Student: Which surface of the target, acylphosphatase, does this nanobody cover? Here are the sequences.

Target: MKAKYKITVKGSVQGVGYRYFCYRKAKEYSVKGYAKNNFNGNVDLVVEGEKGLLSDFINDLKIGPANAYVNSVSVEELEFNNEFLDFTIS

Starting nanobody (VHH): EVQLVESGGGLVQPGGSLRLSCAASGFTFSVYWMSWVRQAPGKGLEWIGRIGSAGRTKYNPSLKSLVTISRDNSKNTLYLQMNSLRAEDTATYYCARNKVLSDELDYWGQGTTVTVSS

Here is the predicted structure of the unmutated complex.
């Protein structure tokens, strides 16, 4: 069962390796999509994959790498459209 | 209809081991995190742990050394391995389903009873 999510990560999450952490976790769970820094200090993601594995991925995003401080992770379900071939960071 | 059916309970001696099973039906098992919970006679519910869809576990710290949760998504089955059992592990053991992305449990089995006694 495939799913697609829009994710917003708030906290001290820029300049601390958070997007690379997202990339590593995406490879671990076969997640496609992207993670990007937002001008407001958040990290924004759009992701696709198997729904159960996306749940595991999102749980790991709440932790983050050692130097990050994750205040909240907001999740919005989107319609799956198989948009992505890989996971990228920007 | 969501159904969860526990099995494998019974009488075991102190120091012994036991493996419980939970057969799931009526939903896409691989989508959901699954939990084990126990209730000793006359006591409240005690959460044992949960397992994610890829097999990643989280345990009650007081029970972590005694239990192992596993799942077989191809068989729609959740497992609880218990080792070095003690009299205080005597309880009814419940399989439960987590709501997606949540520690909240929305469906429960009827339970299987484990008695640890010499």
């Amino acid at each position: 069962m495939k799913a697609k999510y829009k994710i917003t990560v708030k906290g001290s999450v820029q300049g601390v390796g958070y997007r690379y952490f997202c990339y590593r976790k995406a490879k671990e769970y076969s997640v496609k999509g992207y993670a990007k820094n937002n001008f407001n200090g958040n990290v924004d993601l759009v992701v696709e994959g198997e729904k159960g594995l996306l749940s595991d991925f999102i749980n790991d995003l709440k932790i983050g790498p050692a130097n990050a401080y994750v205040n909240s992770v907001s999740v919005e379900e989107l319609e799956f459209n198989n948009e992505f071939l890989d996971f990228t960071i920007s | 209809e969501v159904q969860l059916v526990e099995s494998g309970g019974g009488l075991v001696q102190p120091g012994g081991s036991l493996r419980l099973s939970c057969a799931a039906s009526g939903f896409t098992f691989s989508v959901y995190w699954m939990s084990w919970v126990r209730q000793a006679p006359g006591k409240g519910l005690e959460w044992i742990g949960r397992i994610g869809s890829a097999g990643r576990t989280k345990y009650n710290p007081s029970l972590k050394s005694l239990v192992t949760i596993s799942r077989d998504n191809s068989k729609n089955t959740l497992y609880l391995q218990m080792n070095s059992l003690r009299a205080e592990d005597t309880a009814t053991y419940y399989c439960a389903r987590n709501k997606v992305l949540s520690d909240e449990l929305d469906y429960w089995g009827q339970g299987t009873t484990v008695t640890v006694s010499s």

Tutor: A mostly helical patch, together with the target's N-terminus. Every structure and every effect on binding here is a computer prediction, with nothing measured. Residues are numbered sequentially along each chain, rather than by an antibody scheme.

In the binder's CDR1 loop, Val31 rests against target Met1 and Lys51, while Trp33 lies on target Ser55 and Asn59 and hydrogen-bonds to Asp56. In CDR2, Ser53 and Ala54 touch target Gly52 and Tyr29, respectively, and both use their backbones to hydrogen-bond to that same Asp56. Binder Arg56 forms a salt bridge with target Asp60, and Leu101 in CDR3 meets target Ser55 and Ile58.

Student: What does Ser53Ala do to this starting design?

Tutor: It is predicted to weaken binding. Serine sits against target Gly52, and removing its hydroxyl leaves the nanobody without a reliable placement. That leaves no new contacts to interpret, and the starting design remains the current lead.

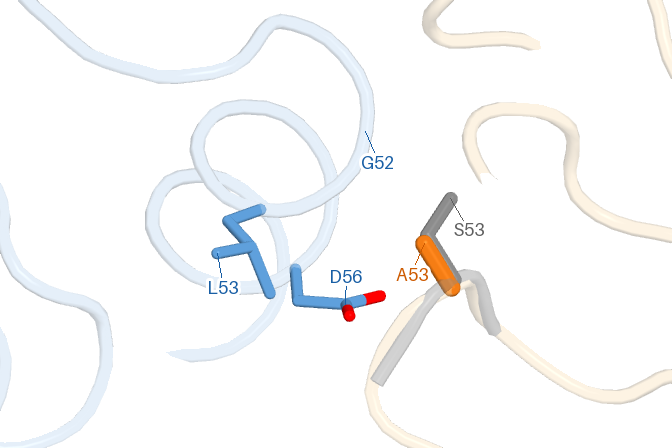
Ser53Ala beside target Gly52, Leu53 and Asp56, with the old side chain in gray, the new one in orange and target residues in blue. Dashes in these pictures mark polar contacts in a single prediction; the text goes by what most predictions agree on, which may be fewer bonds.

Student: And Gly52His, in the binder's CDR2?

Tutor: That variant ranks lower. The binder's glycine only grazes target Asp56, and with histidine the binding geometry becomes uncertain. The contacts do not reveal why.

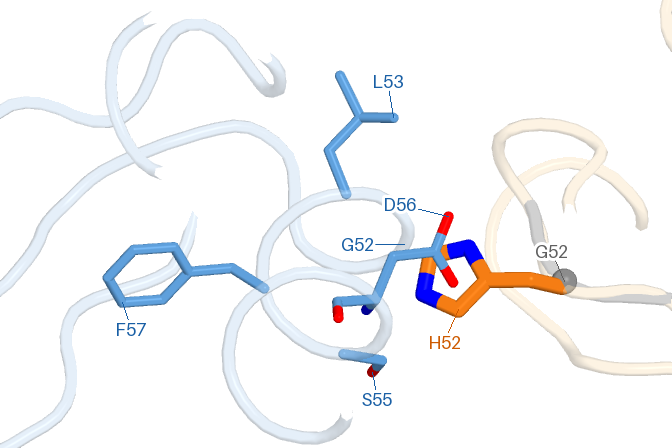
Binder Gly52His laid onto the earlier design's pose, with target Gly52, Leu53, Ser55, Asp56 and Phe57.

Student: How does Arg50Gln fare, in the same loop?

Tutor: The calculation disfavors it. Arginine makes only a marginal contact with target Asn59. Glutamine is shorter and uncharged, but without a dependable model of the complex, neither difference can be singled out as the cause.

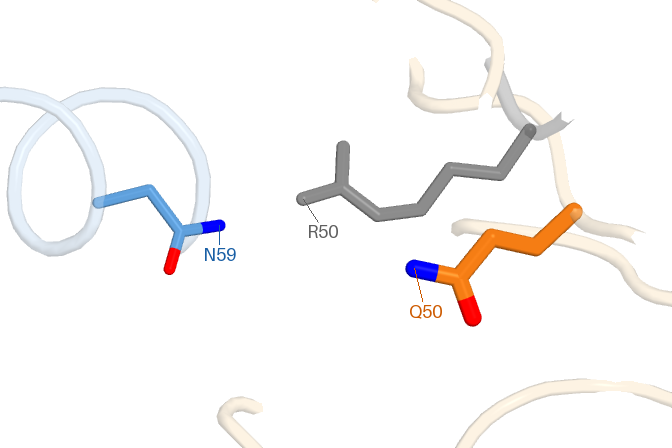
Arg50Gln with target Asn59.

Student: What about Ser53Thr?

Tutor: It ranks below the current lead. Threonine keeps the hydroxyl and adds a methyl branch. That might crowd the spot where serine meets target Gly52, though the variant's placement is too uncertain to confirm it.

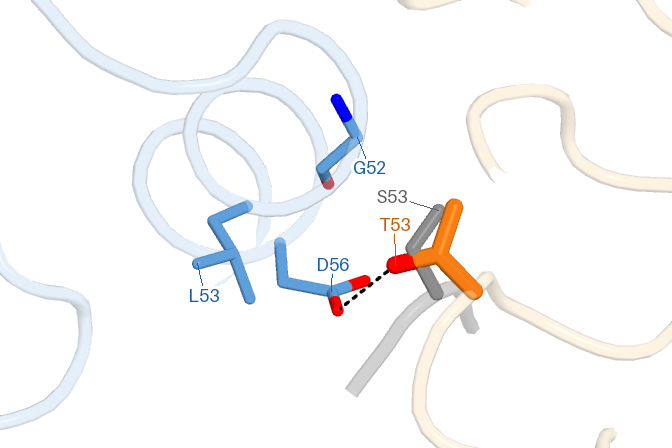
Ser53Thr near target Gly52, Leu53 and Asp56.

Student: What happens with Ser30His in CDR1?

Tutor: Predicted binding weakens. Serine just brushes target Gly52, and the variant with the larger histidine ring has no well-defined docking. Such a light starting contact does not explain the loss.

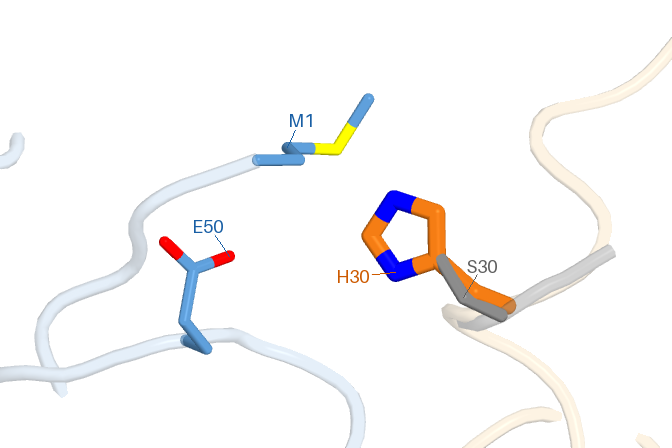
Ser30His with target Met1 and Glu50.

Student: And Ser53Glu?

Tutor: It is disfavored. The backbone here hydrogen-bonds to target Asp56, so glutamate would bring extra length and a negative charge close to another acid. Crowding and repulsion are plausible, but both are inferences, since no trustworthy arrangement emerges.

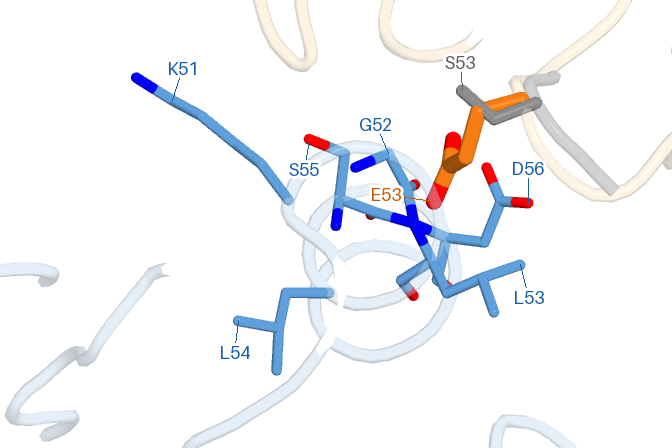
Ser53Glu laid onto the earlier design's pose, with target Lys51 through Asp56.

Student: How does Arg56Tyr in CDR2 compare?

Tutor: It ranks lower than the starting design. Arginine pairs with target Asp60, although it also lies near the positive Lys25. Tyrosine cannot form that salt bridge, and the model does not settle where this variant sits.

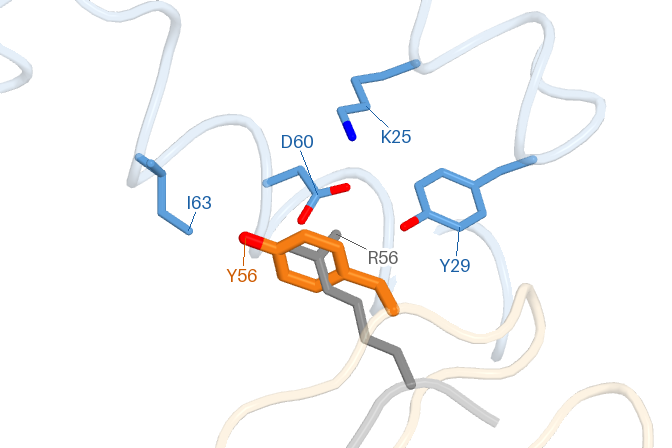
Arg56Tyr with target Lys25, Tyr29, Asp60 and Ile63.

Student: What does Val31Asp do in CDR1?

Tutor: It is predicted to strengthen binding greatly, and becomes the current lead. Valine simply rests against target Met1 and Lys51, whereas aspartate hydrogen-bonds to the backbone of Met1. Binder Val100 also gains contact with target Lys51. A carboxylate is a good acceptor for a backbone donor, so it may anchor this loop well enough to outweigh the nearby negative charge of target Glu50.

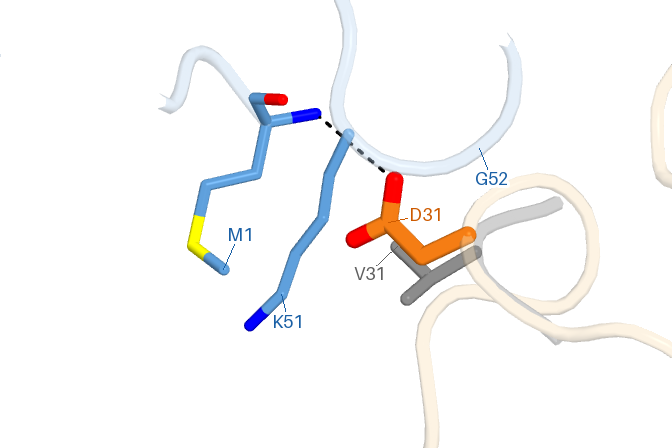
Val31Asp beside target Met1, Lys51 and Gly52.

Student: With Asp31 in place, what does Ser53Ala do?

Tutor: Here it ranks higher, and the current lead now carries Val31Asp+Ser53Ala. In the Asp31 design, serine hydrogen-bonds to the backbone of target Gly52. Alanine gives that up, but keeps the close fit against Gly52 and the backbone bond to Asp56. These contacts do not explain the gain. Since the same mutation is disfavored in the starting design, its effect evidently depends on the rest of the binder.

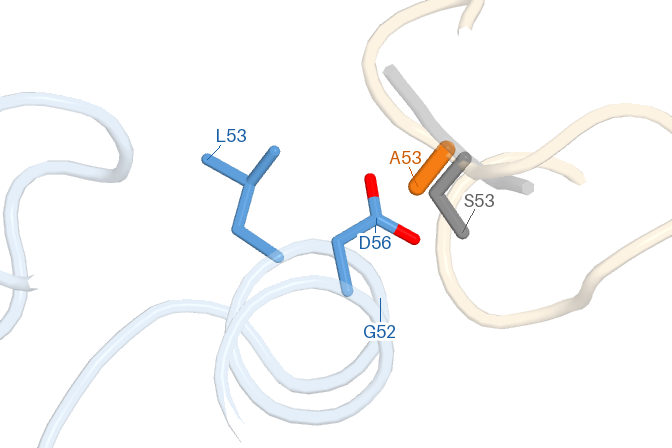
Ser53Ala with target Gly52, Leu53 and Asp56.

Student: What about Leu101Asn in CDR3?

Tutor: Binding is expected to weaken. In the current lead, leucine nestles among target Tyr5, Ser55, Ile58 and Val75, a largely nonpolar patch spanning helix and strands. Asparagine trades all this for a hydrogen bond to Ser55. The two side chains are broadly similar in shape, so the loss probably reflects how poorly a polar amide suits that surface.

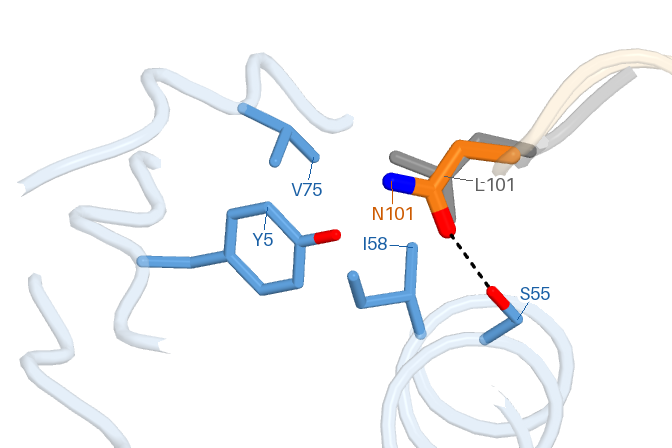
Leu101Asn among target Tyr5, Ser55, Ile58 and Val75.

Student: And Gly52Pro on the binder?

Tutor: That ranks far lower. Like glycine, proline only skims target Asp56, but its neighbors change. Binder Gly55 gains a backbone hydrogen bond to Asp56, while binder Arg56 loses both its salt bridge to target Asp60 and its proximity to Lys25. Proline restricts the backbone, so it may force CDR2 into a less suitable shape.

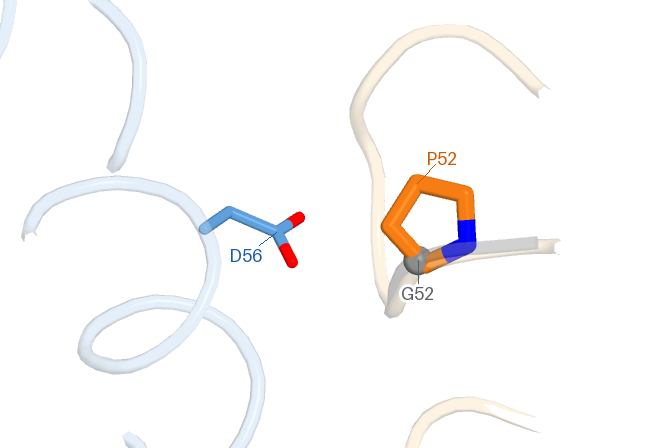
Binder Gly52Pro beside target Asp56.

Student: How does Arg56Tyr fare on the current lead?

Tutor: The ranking is about the same, so arginine stays. Here arginine pairs with target Asp60, hydrogen-bonds to Tyr29 and sits near the like-charged Lys25. Tyrosine instead lies against Tyr29 and hydrogen-bonds to target Glu28. The salt bridge appears replaceable in this background, which suggests that its loss alone does not account for the proline result.

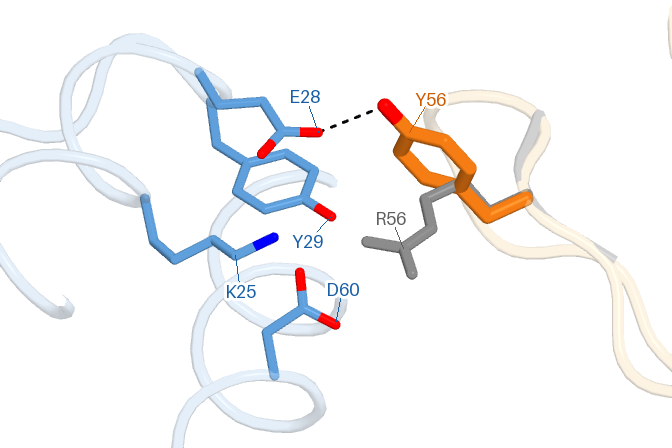
Arg56Tyr with target Lys25, Glu28, Tyr29 and Asp60.

Student: What is the effect of Asp31Gly?

Tutor: The calculation strongly disfavors it. Glycine removes the side chain that hydrogen-bonds to the backbone of target Met1 and leans on Lys51, and the nanobody can no longer be placed with confidence. That fits an anchoring role for aspartate, although added loop flexibility could also contribute.

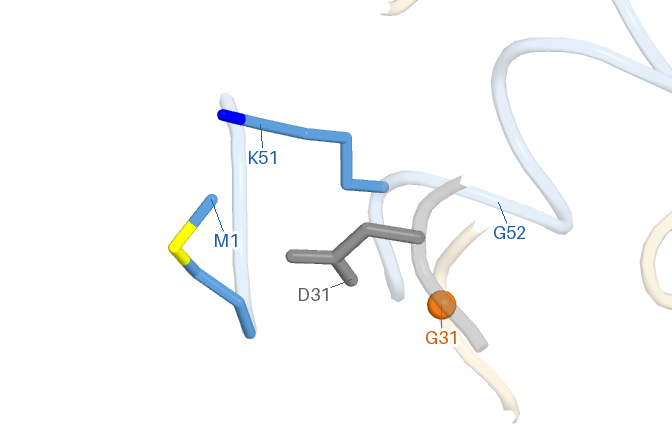
Asp31Gly near target Met1, Lys51 and Gly52.

Student: What about Gly52Tyr on the binder?

Tutor: It is favored, and joins Asp31 and Ala53 in the current lead. Glycine has a glancing contact with target Asp56, and tyrosine lightly touches both Asp56 and Asn59. The ring may cover a little more of the helix, but such faint contacts do not really explain the gain. Histidine at this position belongs to a variant of the starting design, so the two rings cannot be compared directly.

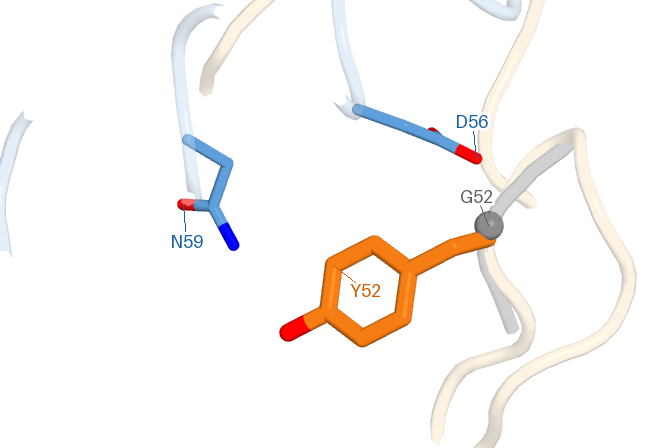
Binder Gly52Tyr with target Asp56 and Asn59.

Student: And Ala53Ser, with that tyrosine present?

Tutor: Predicted binding is essentially unchanged, and alanine is kept. Serine regains its hydrogen bond to the backbone of target Gly52, while both residues fit against Gly52 and hold the backbone bond to Asp56. An extra hydrogen bond need not bring a net benefit, since a hydroxyl gives up bonds to water to make it.

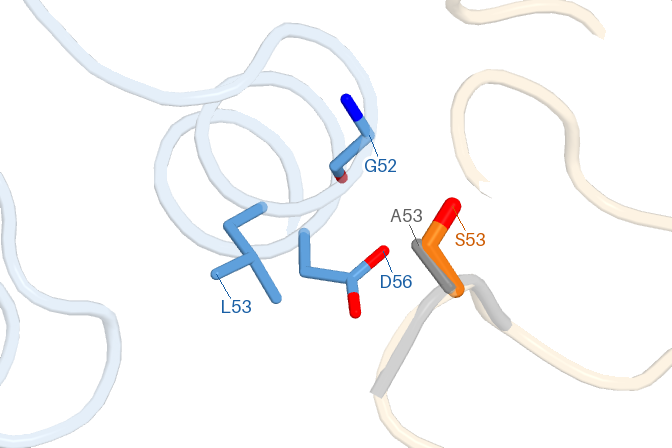
Ala53Ser beside target Gly52, Leu53 and Asp56.

Student: How does Asp31Tyr rank?

Tutor: Far below the current lead. Tyrosine lies against target Met1 and Lys51, much as valine does, but lacks the hydrogen bond to the Met1 backbone. Binder Leu101 also loses touch with target Val75. Valine, glycine and tyrosine all fall well short of aspartate, which suggests that this site rewards a precisely placed acceptor more than bulk.

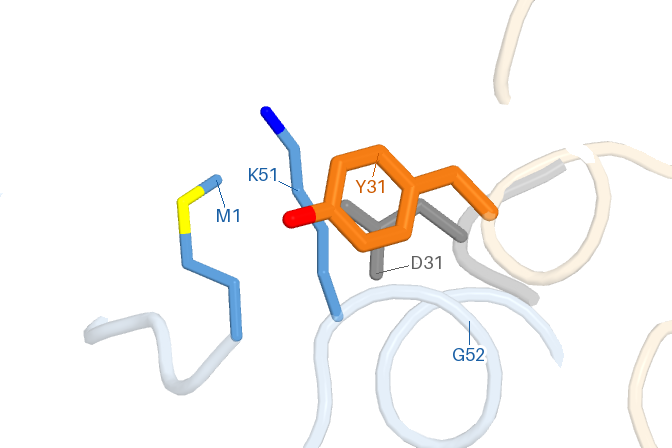
Asp31Tyr with target Met1, Lys51 and Gly52.

Student: What happens with Arg56Ser?

Tutor: It comes out about level, and the current lead keeps arginine. The salt bridge to target Asp60 disappears, and serine makes no persistent contact in its place. The bridge therefore seems to contribute little here, as is common for charge pairs exposed to water.

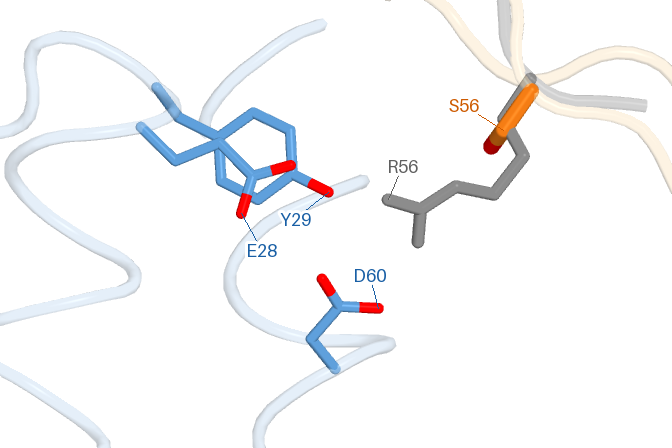
Arg56Ser near target Glu28, Tyr29 and Asp60.

Student: And Ala53Tyr?

Tutor: It is predicted to weaken binding sharply. Alanine fits against target Gly52 while its backbone bonds to Asp56, whereas the tyrosine variant has no convincing bound arrangement. A glycine on a helix lets a partner approach very closely, and a large ring probably cannot fit at that distance.

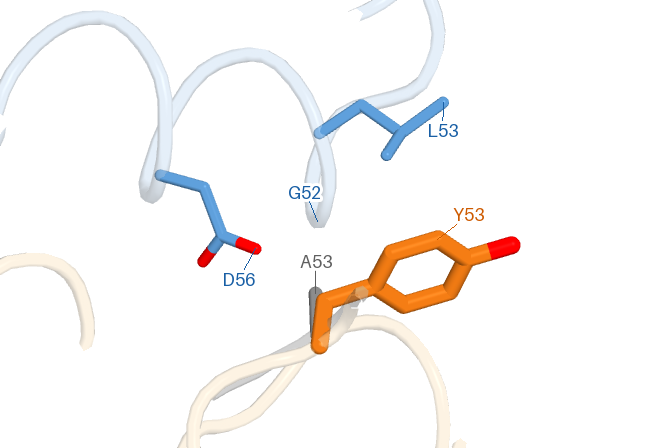
Ala53Tyr beside target Gly52, Leu53 and Asp56.

Student: Which design ranks highest overall?

Tutor: The one carrying Val31Asp+Gly52Tyr+Ser53Ala, with its Ala53Ser and Arg56Ser variants about level. It ranks far above the start, and its interface is predicted with confidence.

Its sequence is: EVQLVESGGGLVQPGGSLRLSCAASGFTFSDYWMSWVRQAPGKGLEWIGRIYAAGRTKYNPSLKSLVTISRDNSKNTLYLQMNSLRAEDTATYYCARNKVLSDELDYWGQGTTVTVSS

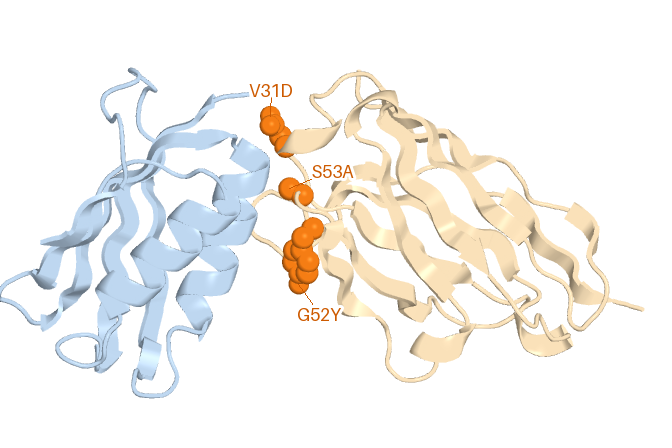
The final complex, with the target in pale blue, the binder in pale orange and the side chains that differ from the start as orange spheres.

Student: So what does this target want from a binder?

Tutor: The predictions most clearly favor aspartate at binder position 31, where it can accept a hydrogen bond from the backbone of target Met1. At 53 they favor a small residue, alanine or serine, close against target Gly52. At 101 they prefer nonpolar leucine to asparagine, facing target Ile58 and Val75. Tyrosine is favored over glycine at binder position 52, for reasons the contacts leave open.

Target Asp56 receives hydrogen bonds from binder Trp33 and the backbones of residues 53 and 54 in both the starting and final models. That arrangement looks worth preserving, although no variant tests Trp33 or Ala54. Binder position 56 is more permissive, accepting tyrosine or serine in the higher-ranking backgrounds.

The calculation argues against valine, glycine or tyrosine at binder position 31, proline at 52, and branched, acidic or bulky side chains at 53. Histidine at 30 or 52 and glutamine at 50 are also disfavored, though that evidence, like that for threonine and glutamate at 53, comes only from the starting design.